Substitutions in an antibody against a dinitrogenase iron-molybdenum cofactor biosynthesis protein

The target, a dinitrogenase iron-molybdenum cofactor biosynthesis protein from a Spirochaetota bacterium: MNQQRNGLILAIATDDEKHFIKRHFGDARSYLIYQIDESGWKFLKKVKNNSEEEKMHADPVKARSISEILKEEGVQVLASKVFGPNIKRMIKKFACILVHEETIELGLDNLKLNYSVILERWKQGSERKPLKV

The starting binder, an antibody Fv with heavy (HC) and light (LC) variable domains: VH: EVQLVQSGAEVKKPGSSVKVSCKASGYTYSFLAIHWVRQAPGQSLEWIGYIVLYSDETDYNQKFKNRATLTVDNPTNTAYMELSSLRSEDTAFYYCVNDDDHLRYWGQGTLVTVSS VL: DIQLTQSPSTLSASVGDRVTITCRASESLYDDGDELLTWFQQKPGKAPKLLMYAASNLASGVPSRFSGSGSGTEFTLTISSLQPDDFATYYCQQDLSDYFSFGQGTKVEVK

Co-folded model of the target and the binder:
């Protein structure tokens, strides 16, 4: 198997950098980007949610969604307690992982433990389904 | 070829509750969410709420949030909508609708009539 | 909440007419290259049926005389040459949010 094992790039929606939001993934104040594999995770960067500024753009057709912004950052995986029905569009671009932990740190621990199944879900491409871990 | 089949018409008294079922038949259980929508005779469509199949997450139109309960029984592929404290103005056709990509399959509708 | 307003509310037309129905949203329905406006057709006594999605894409089995256009907050549904089967009520629905919002409907009836 010629598979490259570089880990996965993961985004977590948050308002306070400590907890998963309990709202629509796209409504968070910010997104924390991590690299994750079976052995651990590494914080990469924080992306602010600029959707209000994007909506003020004079040409709404040119506004970038949070999905486009995260995809440009190389994100492959989204982890959240809540996705809502809009997950139908997100699963075409990302592996969407439902977590039950309240804190990001505990959620990252669980995501690490489930790395191999998350990787397989990512590999399924546009026909993938959400994964609950 | 996916079909949503709803339970039959109901006649209810004011103050009681109704529970409408919506069973999916056909291929895959690819429904990501089931929405419930009602339509009083001769009126427009009114959204009630949704349930997300994988997480059991629900949300409701504020008008209904204290009276409606949405559930799903994944082993039977059946969604349920319960509406309590019925009033005459709740007389309507009640529909289940899937929300999967661009697909929108509607159940055949269930007439709920609320009368003395 | 996203509100949708259709015009006209009722439209009288004859077979062969070109029919245009407008849907206006209270905010932009654009997301990631898509205009997230859905059209349904409903005939008396029946459930609504998917007609168009993402503003301009025909649902499976829908005749090519139906077309959709628009962007941002303004959308149209056009029937190029009305057929007897097209007398129905048409609803727009926004697909941007988690909830459904519907226009109030446009009834197309025989002149």
């Amino acid at each position: 198997m010629n598979q490259q094992r570089n880990g996965l790039i993961l985004a977590i929606a948050t308002d306070d950098e400590k907890h998963f939001i309990k709202r629509h993934f796209g409504d968070a104040r910010s997104y924390l980007i991590y690299q994750i594999d079976e052995s651990g995770w590494k914080f990469l960067k924080k992306v602010k949610n600029n959707s209000e500024e994007e909506k003020m753009h004079a040409d709404p057709v040119k506004a970038r969604s949070i999905s486009e912004i995260l995809k440009e950052e190389g994100v492959q995986v989204l982890a959240s307690k809540v996705f809502g029905p809009n997950i139908k569009r997100m699963i075409k671009k990302f592996a969407c992982i439902l977590v039950h932990e309240e804190t990001i740190e505990l959620g990252l621990d669980n995501l690490k433990l489930n790395y191999s199944v998350i990787l397989e879900r990512w590999k399924q491409g546009s026909e993938r389904k959400p994964l609950k871990v | 070829e996916v079909q949503l089949v709803q339970s039959g018409a109901e006649v209810k008294k004011p103050g009681s509750s109704v529970k409408v079922s919506c069973k999916a038949s056909g291929y895959t259980y690819s429904f990501l969410a089931i929405h419930w929508v009602r339509q009083a005779p001769g009126q427009s469509l009114e959204w009630i709420g949704y349930i997300v199949l994988y997480s059991d997450e629900t949300d409701y139109n504020q008008k209904f949030k204290n009276r409606a309960t949405l559930t799903v029984d994944n082993p039977t592929n059946t969604a349920y909508m319960e509406l309590s404290s019925l009033r005459s103005e709740d007389t309507a056709f009640y529909y289940c609708v899937n929300d999967d990509d661009h697909l929108r399959y509607w159940g055949q509708g269930t007439l709920v009539t609320v009368s003395s | 909440d996203i509100q949708l307003t259709q015009s006209p509310s009722t439209l009288s037309a004859s077979v062969g007419d070109r029919v245009t129905i407008t849907c206006r949203a209270s905010e932009s329905l654009y997301d990631d290259g898509d205009e997230l406006l859905t059209w349904f057709q409903q005939k008396p006594g029946k459930a609504p049926k998917l007609l168009m999605y993402a503003a301009s894409n025909l649902a499976s089995g829908v005749p090519s005389r139906f077309s959709g256009s628009g962007s941002g907050t303004e959308f149209t549904l056009t029937i190029s040459s009305l057929q007897p089967d097209d007398f129905a009520t048409y609803y727009c629905q926004q697909d941007l949010s988690d909830y459904f919002s519907f226009g109030q409907g446009t009834k197309v009836e025989v002149k």

The site has a positively charged patch, where target Lys88, Arg89, Lys92 and Lys93 meet aspartates of the antibody. Beside it, target Gly84, Pro85 and Asn86 offer a small nonpolar surface and backbone groups for hydrogen bonding. Binder residues are always marked HC or LC, and all others belong to the target. Numbering runs sequentially along each chain, not by an antibody scheme.

All structures and binding outcomes here are predictions, with no experimental measurements behind them. Each trial alters the parent sequence, meaning the best design so far, and its substitutions are carried forward only if it ranks better.

Trial 1. What do HC Y50F and HC Y54E do?

Result: The variant ranks worse. HC Phe50 keeps the contact with target Pro85 and adds His24, while HC Glu54 gives up the tyrosine's contact with Pro130 and only grazes Lys132. Losing a ring against proline is a plausible cost, as the new acid forms no salt bridge in return.

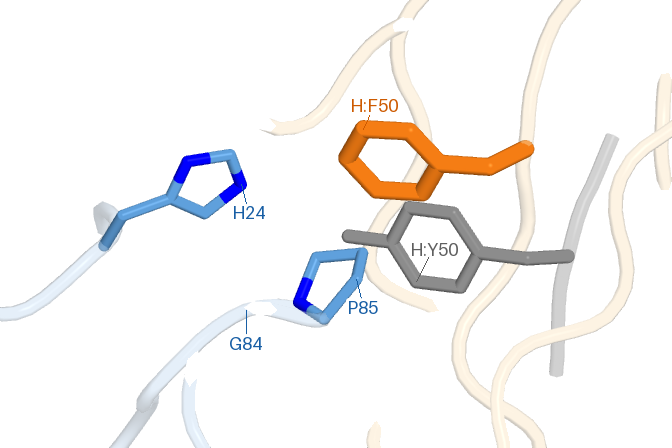
HC Y50F, with the old side chain in gray, the new one in orange and target His24, Gly84 and Pro85 in blue. Throughout, dashed lines are the polar contacts of just the one model drawn; the description keeps to bonds found in a majority of the models.

Trial 2. How does the design fare with LC Y30N and LC D95E?

Result: Predicted binding is much weaker. LC Asp95 forms salt bridges to target Lys88 and Arg89, but the longer glutamate holds only Lys88. LC Asn30 loses the tyrosine's contact with Val61, and the bridge from HC Asp101 to Lys92 also disappears. Keeping a charge does not guarantee keeping its geometry, though either substitution could be responsible.

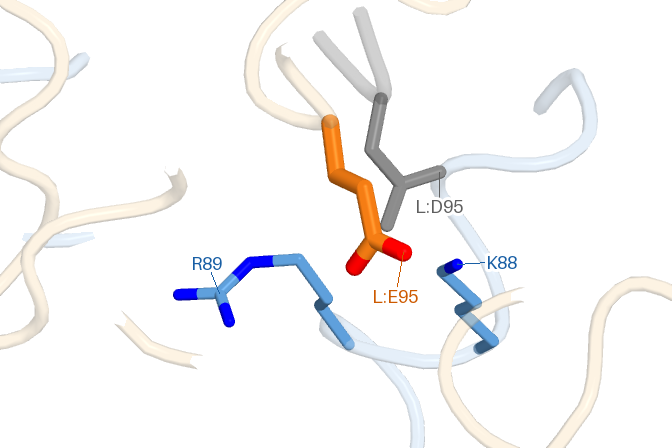
LC D95E beside target Lys88 and Arg89.

Trial 3. What follows from HC V52I, HC Y54F and LC L96V?

Result: The ranking is about the same. HC Ile52 rests on target Gly84 and Pro85 as valine did. HC Phe54 extends its contacts from Pro130 to Leu98, Leu131 and Lys132, while LC Val96 loses a backbone hydrogen bond to Asn86. Gain and loss may cancel.

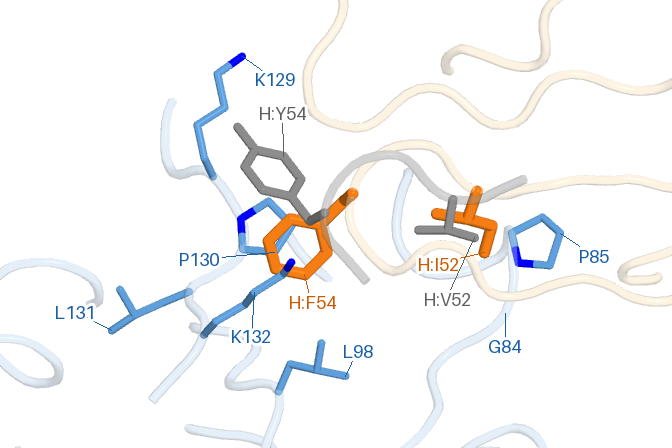
HC Y54F and HC V52I with target Gly84, Pro85, Leu98, Pro130 and Lys132.

Trial 4. What happens with HC L32I, HC S55R and HC D101S?

Result: By the model, this variant is far less likely to bind. HC Ile32 touches target Pro85 and Ile87 instead of Lys88, HC Arg55 brings a positive charge near Lys132, and HC Ser101 cannot keep the salt bridge to Lys92. Adding a base while removing an acid probably suits this lysine-rich surface poorly.

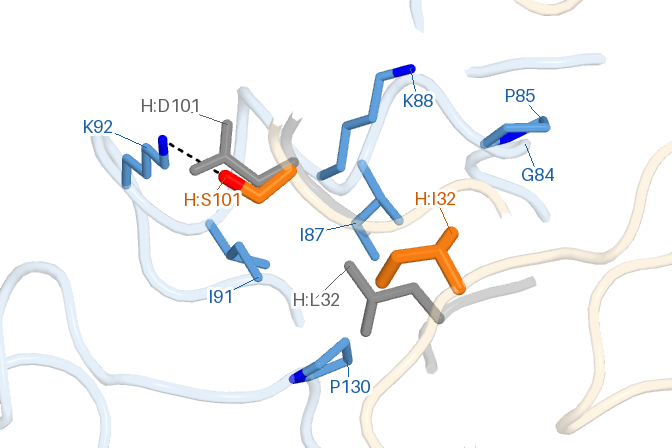
HC L32I and HC D101S near target Pro85, Ile87, Lys88 and Lys92.

Trial 5. Do HC D101E, LC G33N and LC S97H change the ranking?

Result: It stays roughly level. HC Glu101 preserves the salt bridge to target Lys92, so a longer acid seems acceptable here. LC Asn33 loses a faint contact with Glu68, and LC His97 only brushes Asn86, as serine did.

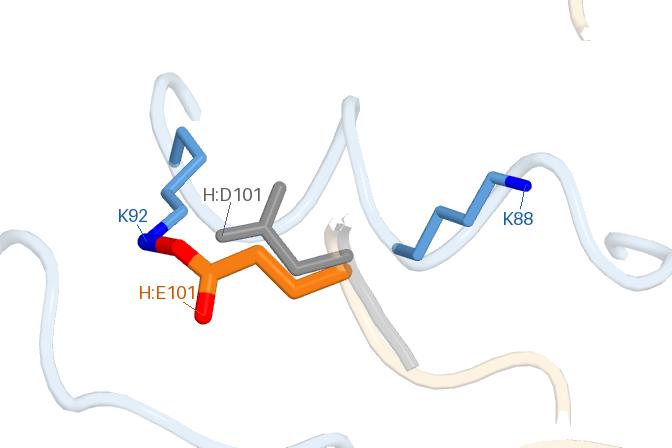
HC D101E with target Lys88 and Lys92.

Trial 6. What is the effect of HC A33I, HC S55G and LC Y30L?

Result: Predicted binding is essentially unchanged. The larger HC Ile33 reaches target Lys88 as well as Pro85, HC Gly55 stays marginal to Leu98, and LC Leu30 trades Val61 for Pro60. Elsewhere, Arg89 gains a salt bridge from HC Asp101 but loses its contact with LC Leu36 and its hydrogen bond with LC Leu96, suggesting an even exchange.

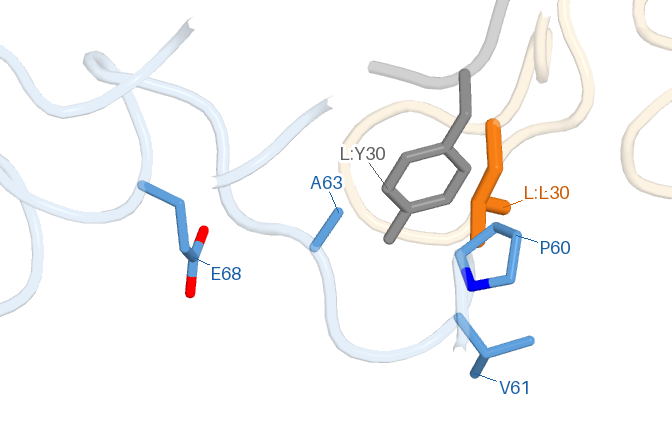
LC Y30L near target Pro60, Val61, Ala63 and Glu68.

Trial 7. How do HC D101V and LC L36D compare with the parent sequence?

Result: The pair is predicted to weaken binding. HC Val101 lies against target Lys88 and Lys92 without the former salt bridge. LC Asp36 turns a nonpolar contact with Arg89 into a salt bridge, but LC Asp95 loses its own bridge to that arginine. The new acid appears to compete for a partner already taken.

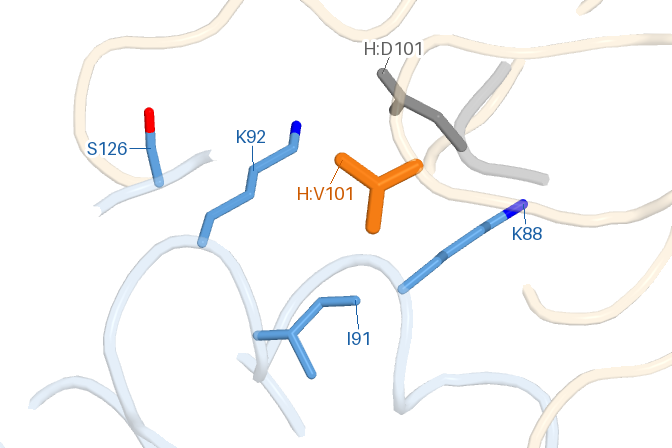
HC D101V with target Lys88, Ile91, Lys92 and Ser126.

Trial 8. What do HC Y54F and LC D98N do together?

Result: The variant ranks better and becomes the parent sequence. HC Phe54 adds target Ile87, Leu98 and Lys132 to its Pro130 contact, a largely nonpolar setting that suits a ring without a hydroxyl. LC Asn98 keeps the hydrogen bond to the Asn86 backbone and exchanges another with Asn86 for one with His24. HC Y54F brought no net gain in trial 3, which hints at a role for LC Asn98, but neither substitution is tested alone.

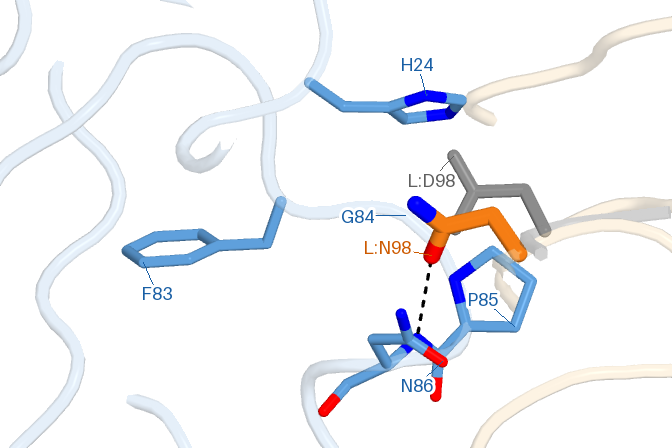
LC D98N among target His24, Phe83, Gly84, Pro85 and Asn86.

Trial 9. Where do HC D99F and LC Y30R leave the design?

Result: It ranks far worse. HC Phe99 still touches target Lys88 but cannot pair with its charge as aspartate did, and HC Asp101 loses its bridge to Lys92. LC Arg30 gains a hydrogen bond to the backbone of Val61, a residue the tyrosine only grazed. The lost charge pairs are the likelier cause.

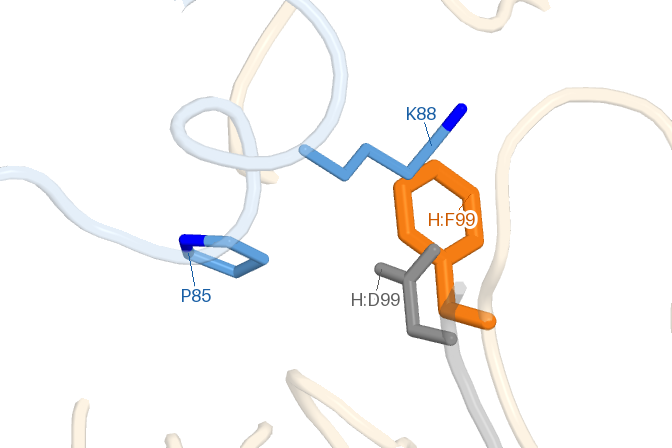
HC D99F beside target Pro85 and Lys88.

Trial 10. What comes of HC F31Y, HC E57Q and LC L96Y?

Result: Predicted binding is stronger, and all three enter the parent sequence. HC Glu57 touched target Val82 and bonded to the Gly84 backbone, whereas HC Gln57 bonds to the backbone of Lys81 and Phe83. An amide can donate hydrogen bonds to carbonyls, which a carboxylate cannot, and this may help. LC Tyr96 gains contact with Lys55 while losing the backbone bond to Asn86. Neither ring at HC position 31 makes a lasting contact.

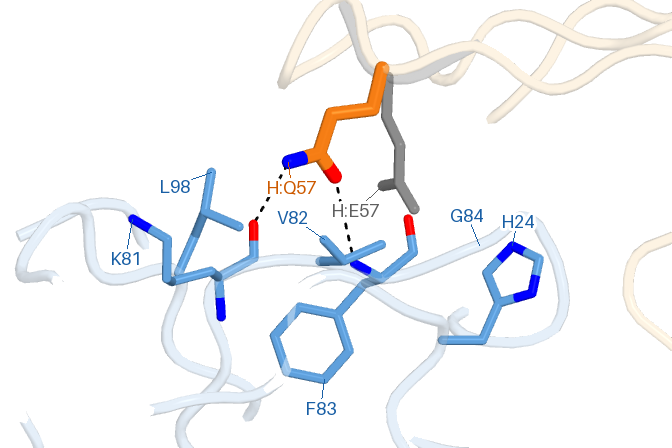
HC E57Q with target Lys81, Val82, Phe83 and Gly84.

Trial 11. How do HC D59Q and HC R104E affect the prediction?

Result: The model makes binding less likely. HC Gln59 only skims target His24, like the aspartate before it. HC Glu104 removes a positive charge near Lys88 but finds no partner on the target. Relieving that repulsion ought to help, so the contacts do not explain this result.

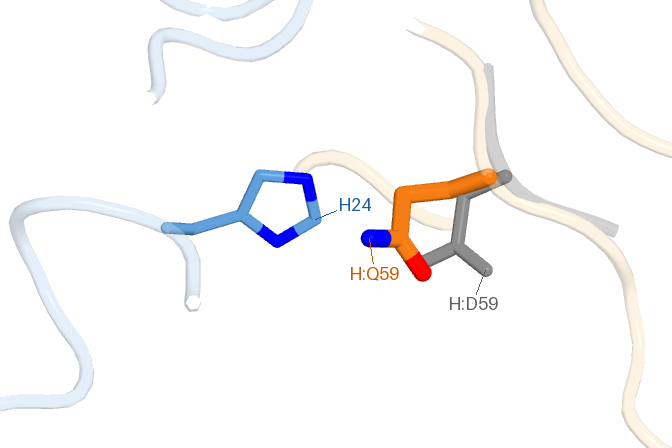
HC D59Q beside target His24.

Trial 12. What happens with HC V52I and HC D99Y?

Result: These are predicted to weaken binding greatly. HC Ile52 keeps valine's contacts with target Gly84 and Pro85, while HC Tyr99 loses the salt bridge and nearly all contact with Lys88. Since HC V52I was tolerated in trial 3, suspicion falls on the loss of HC Asp99.

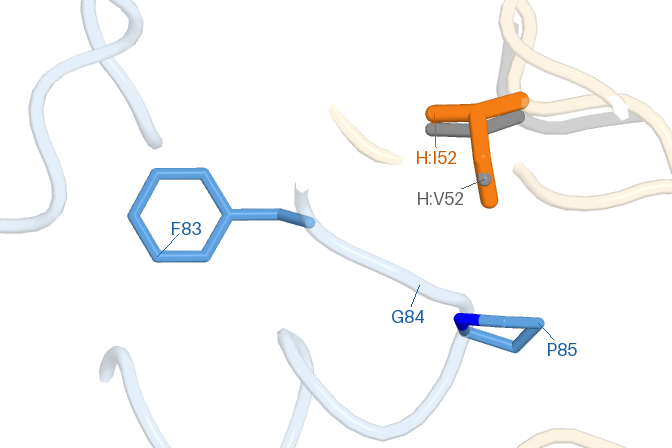
HC V52I near target Phe83, Gly84 and Pro85.

Trial 13. What does pairing HC Y50F with LC Y30R do?

Result: The pair ranks worse. In this parent sequence HC Tyr50 hydrogen bonds to target His24, and phenylalanine keeps the ring contacts but lacks the hydroxyl for that bond. LC Arg30 meets Val61 as tyrosine did. The missing bond or the added positive charge could be the cost.

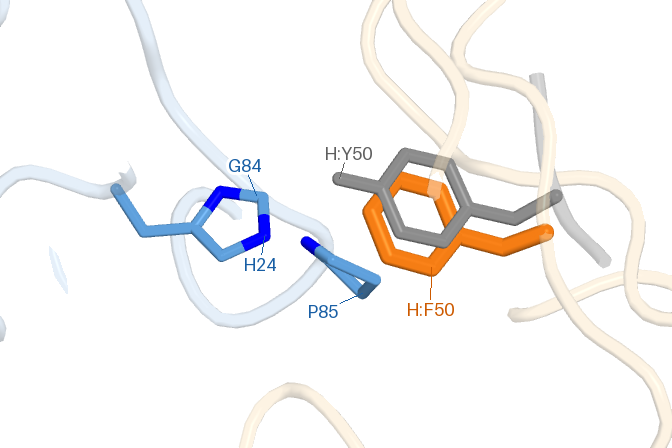
HC Y50F with target His24, Gly84 and Pro85.

Trial 14. How does the design respond to HC D99F and LC D32N?

Result: Its predicted binding is far weaker. HC Phe99 loses the salt bridge to target Lys88 and hardly reaches it. LC Asn32 stays against Glu68 and Lys93 and ends the repulsion with Glu68, but gives up a backbone hydrogen bond there and the salt bridge to Lys93. Removing acids from the basic patch again looks costly.

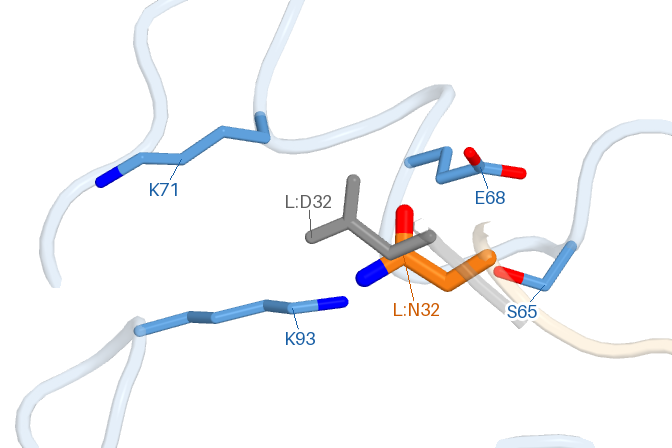
LC D32N among target Ser65, Glu68, Lys71 and Lys93.

Trial 15. What follows from HC Y31E and HC V52L?

Result: They are predicted to strengthen binding, and both join the parent sequence. HC Leu52 lies against target Phe83 and Gly84, where valine met Gly84 and Pro85. HC Glu31, like the tyrosine, has no stable contact, though its charge may favor a basic surface from a distance. LC Asp31 regains a salt bridge to Arg89 as HC Asp101 loses its bridge to Lys92, so the source of the gain is uncertain.

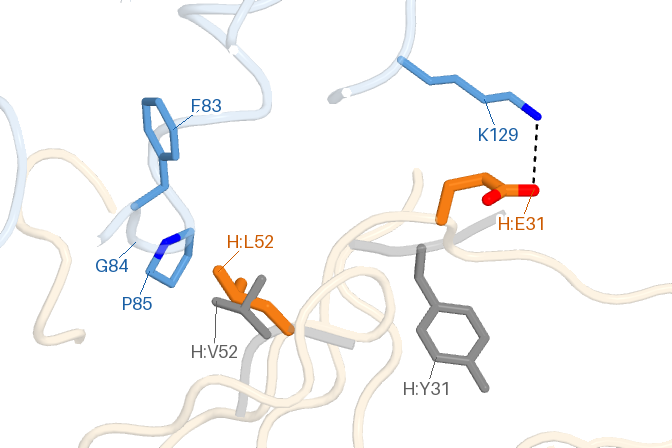
HC V52L and HC Y31E with target Phe83, Gly84, Pro85 and Lys129.

Trial 16. What is the effect of LC E27F and LC D31G?

Result: The variant ranks about equal, and the parent sequence stays. LC Phe27 replaces a salt bridge to target Lys55 with a packing contact. LC Gly31 gives up a hydrogen bond to Ser65 and the bridge to Arg89, but also removes an acid close to Glu68, which may offset those losses.

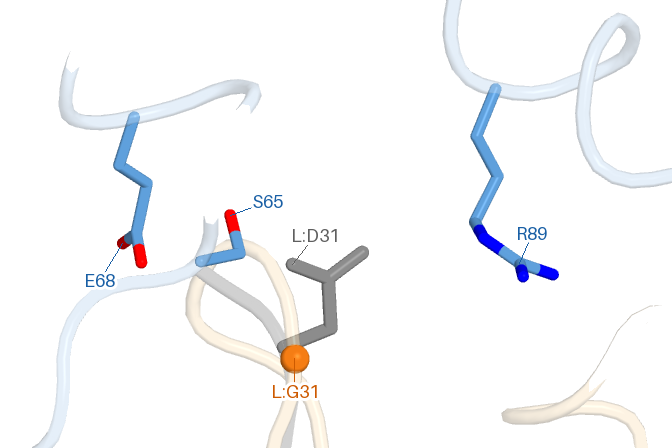
LC D31G near target Ser65, Glu68 and Arg89.

The best design overall comes from trial 15. It ranks far better than the start, and its interface is predicted with confidence. Relative to the start it carries HC F31E, HC V52L, HC Y54F, HC E57Q, LC L96Y and LC D98N.

Its sequence: VH: EVQLVQSGAEVKKPGSSVKVSCKASGYTYSELAIHWVRQAPGQSLEWIGYILLFSDQTDYNQKFKNRATLTVDNPTNTAYMELSSLRSEDTAFYYCVNDDDHLRYWGQGTLVTVSS VL: DIQLTQSPSTLSASVGDRVTITCRASESLYDDGDELLTWFQQKPGKAPKLLMYAASNLASGVPSRFSGSGSGTEFTLTISSLQPDDFATYYCQQDYSNYFSFGQGTKVEVK

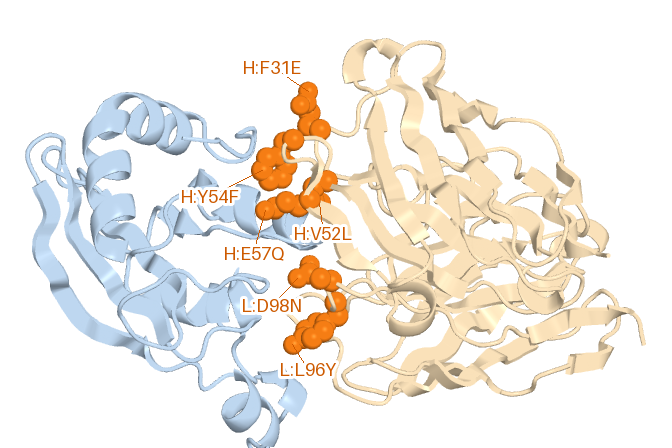
The final complex, with the target in pale blue, the binder in pale orange and side chains that differ from the start as orange spheres.

What does this target want from a binder? The predictions favor acids placed precisely on its basic patch: HC Asp99 at target Lys88, LC Asp95 at Lys88 and Arg89, and LC Asp32 at Lys93. Because substitutions always come in groups here, each preference is an inference. The best supported is HC Asp99, since every variant with an aromatic ring there ranks far worse. The bridges from HC Asp101, LC Glu27 and LC Asp31 appear more dispensable.

Around the target loop from Lys81 to Gly84 and its neighbors, the predictions favor neutral side chains. Amides at HC Gln57 and LC Asn98 bond to the target backbone, HC Tyr50 offers a hydroxyl to His24, HC Leu52 covers Phe83 and Gly84, and HC Phe54 sits against Ile87, Leu98 and Pro130. They disfavor variants that put an acid in place of that last ring, lengthen LC Asp95, add a competing acid at LC position 36, or bring an arginine near target Lys132.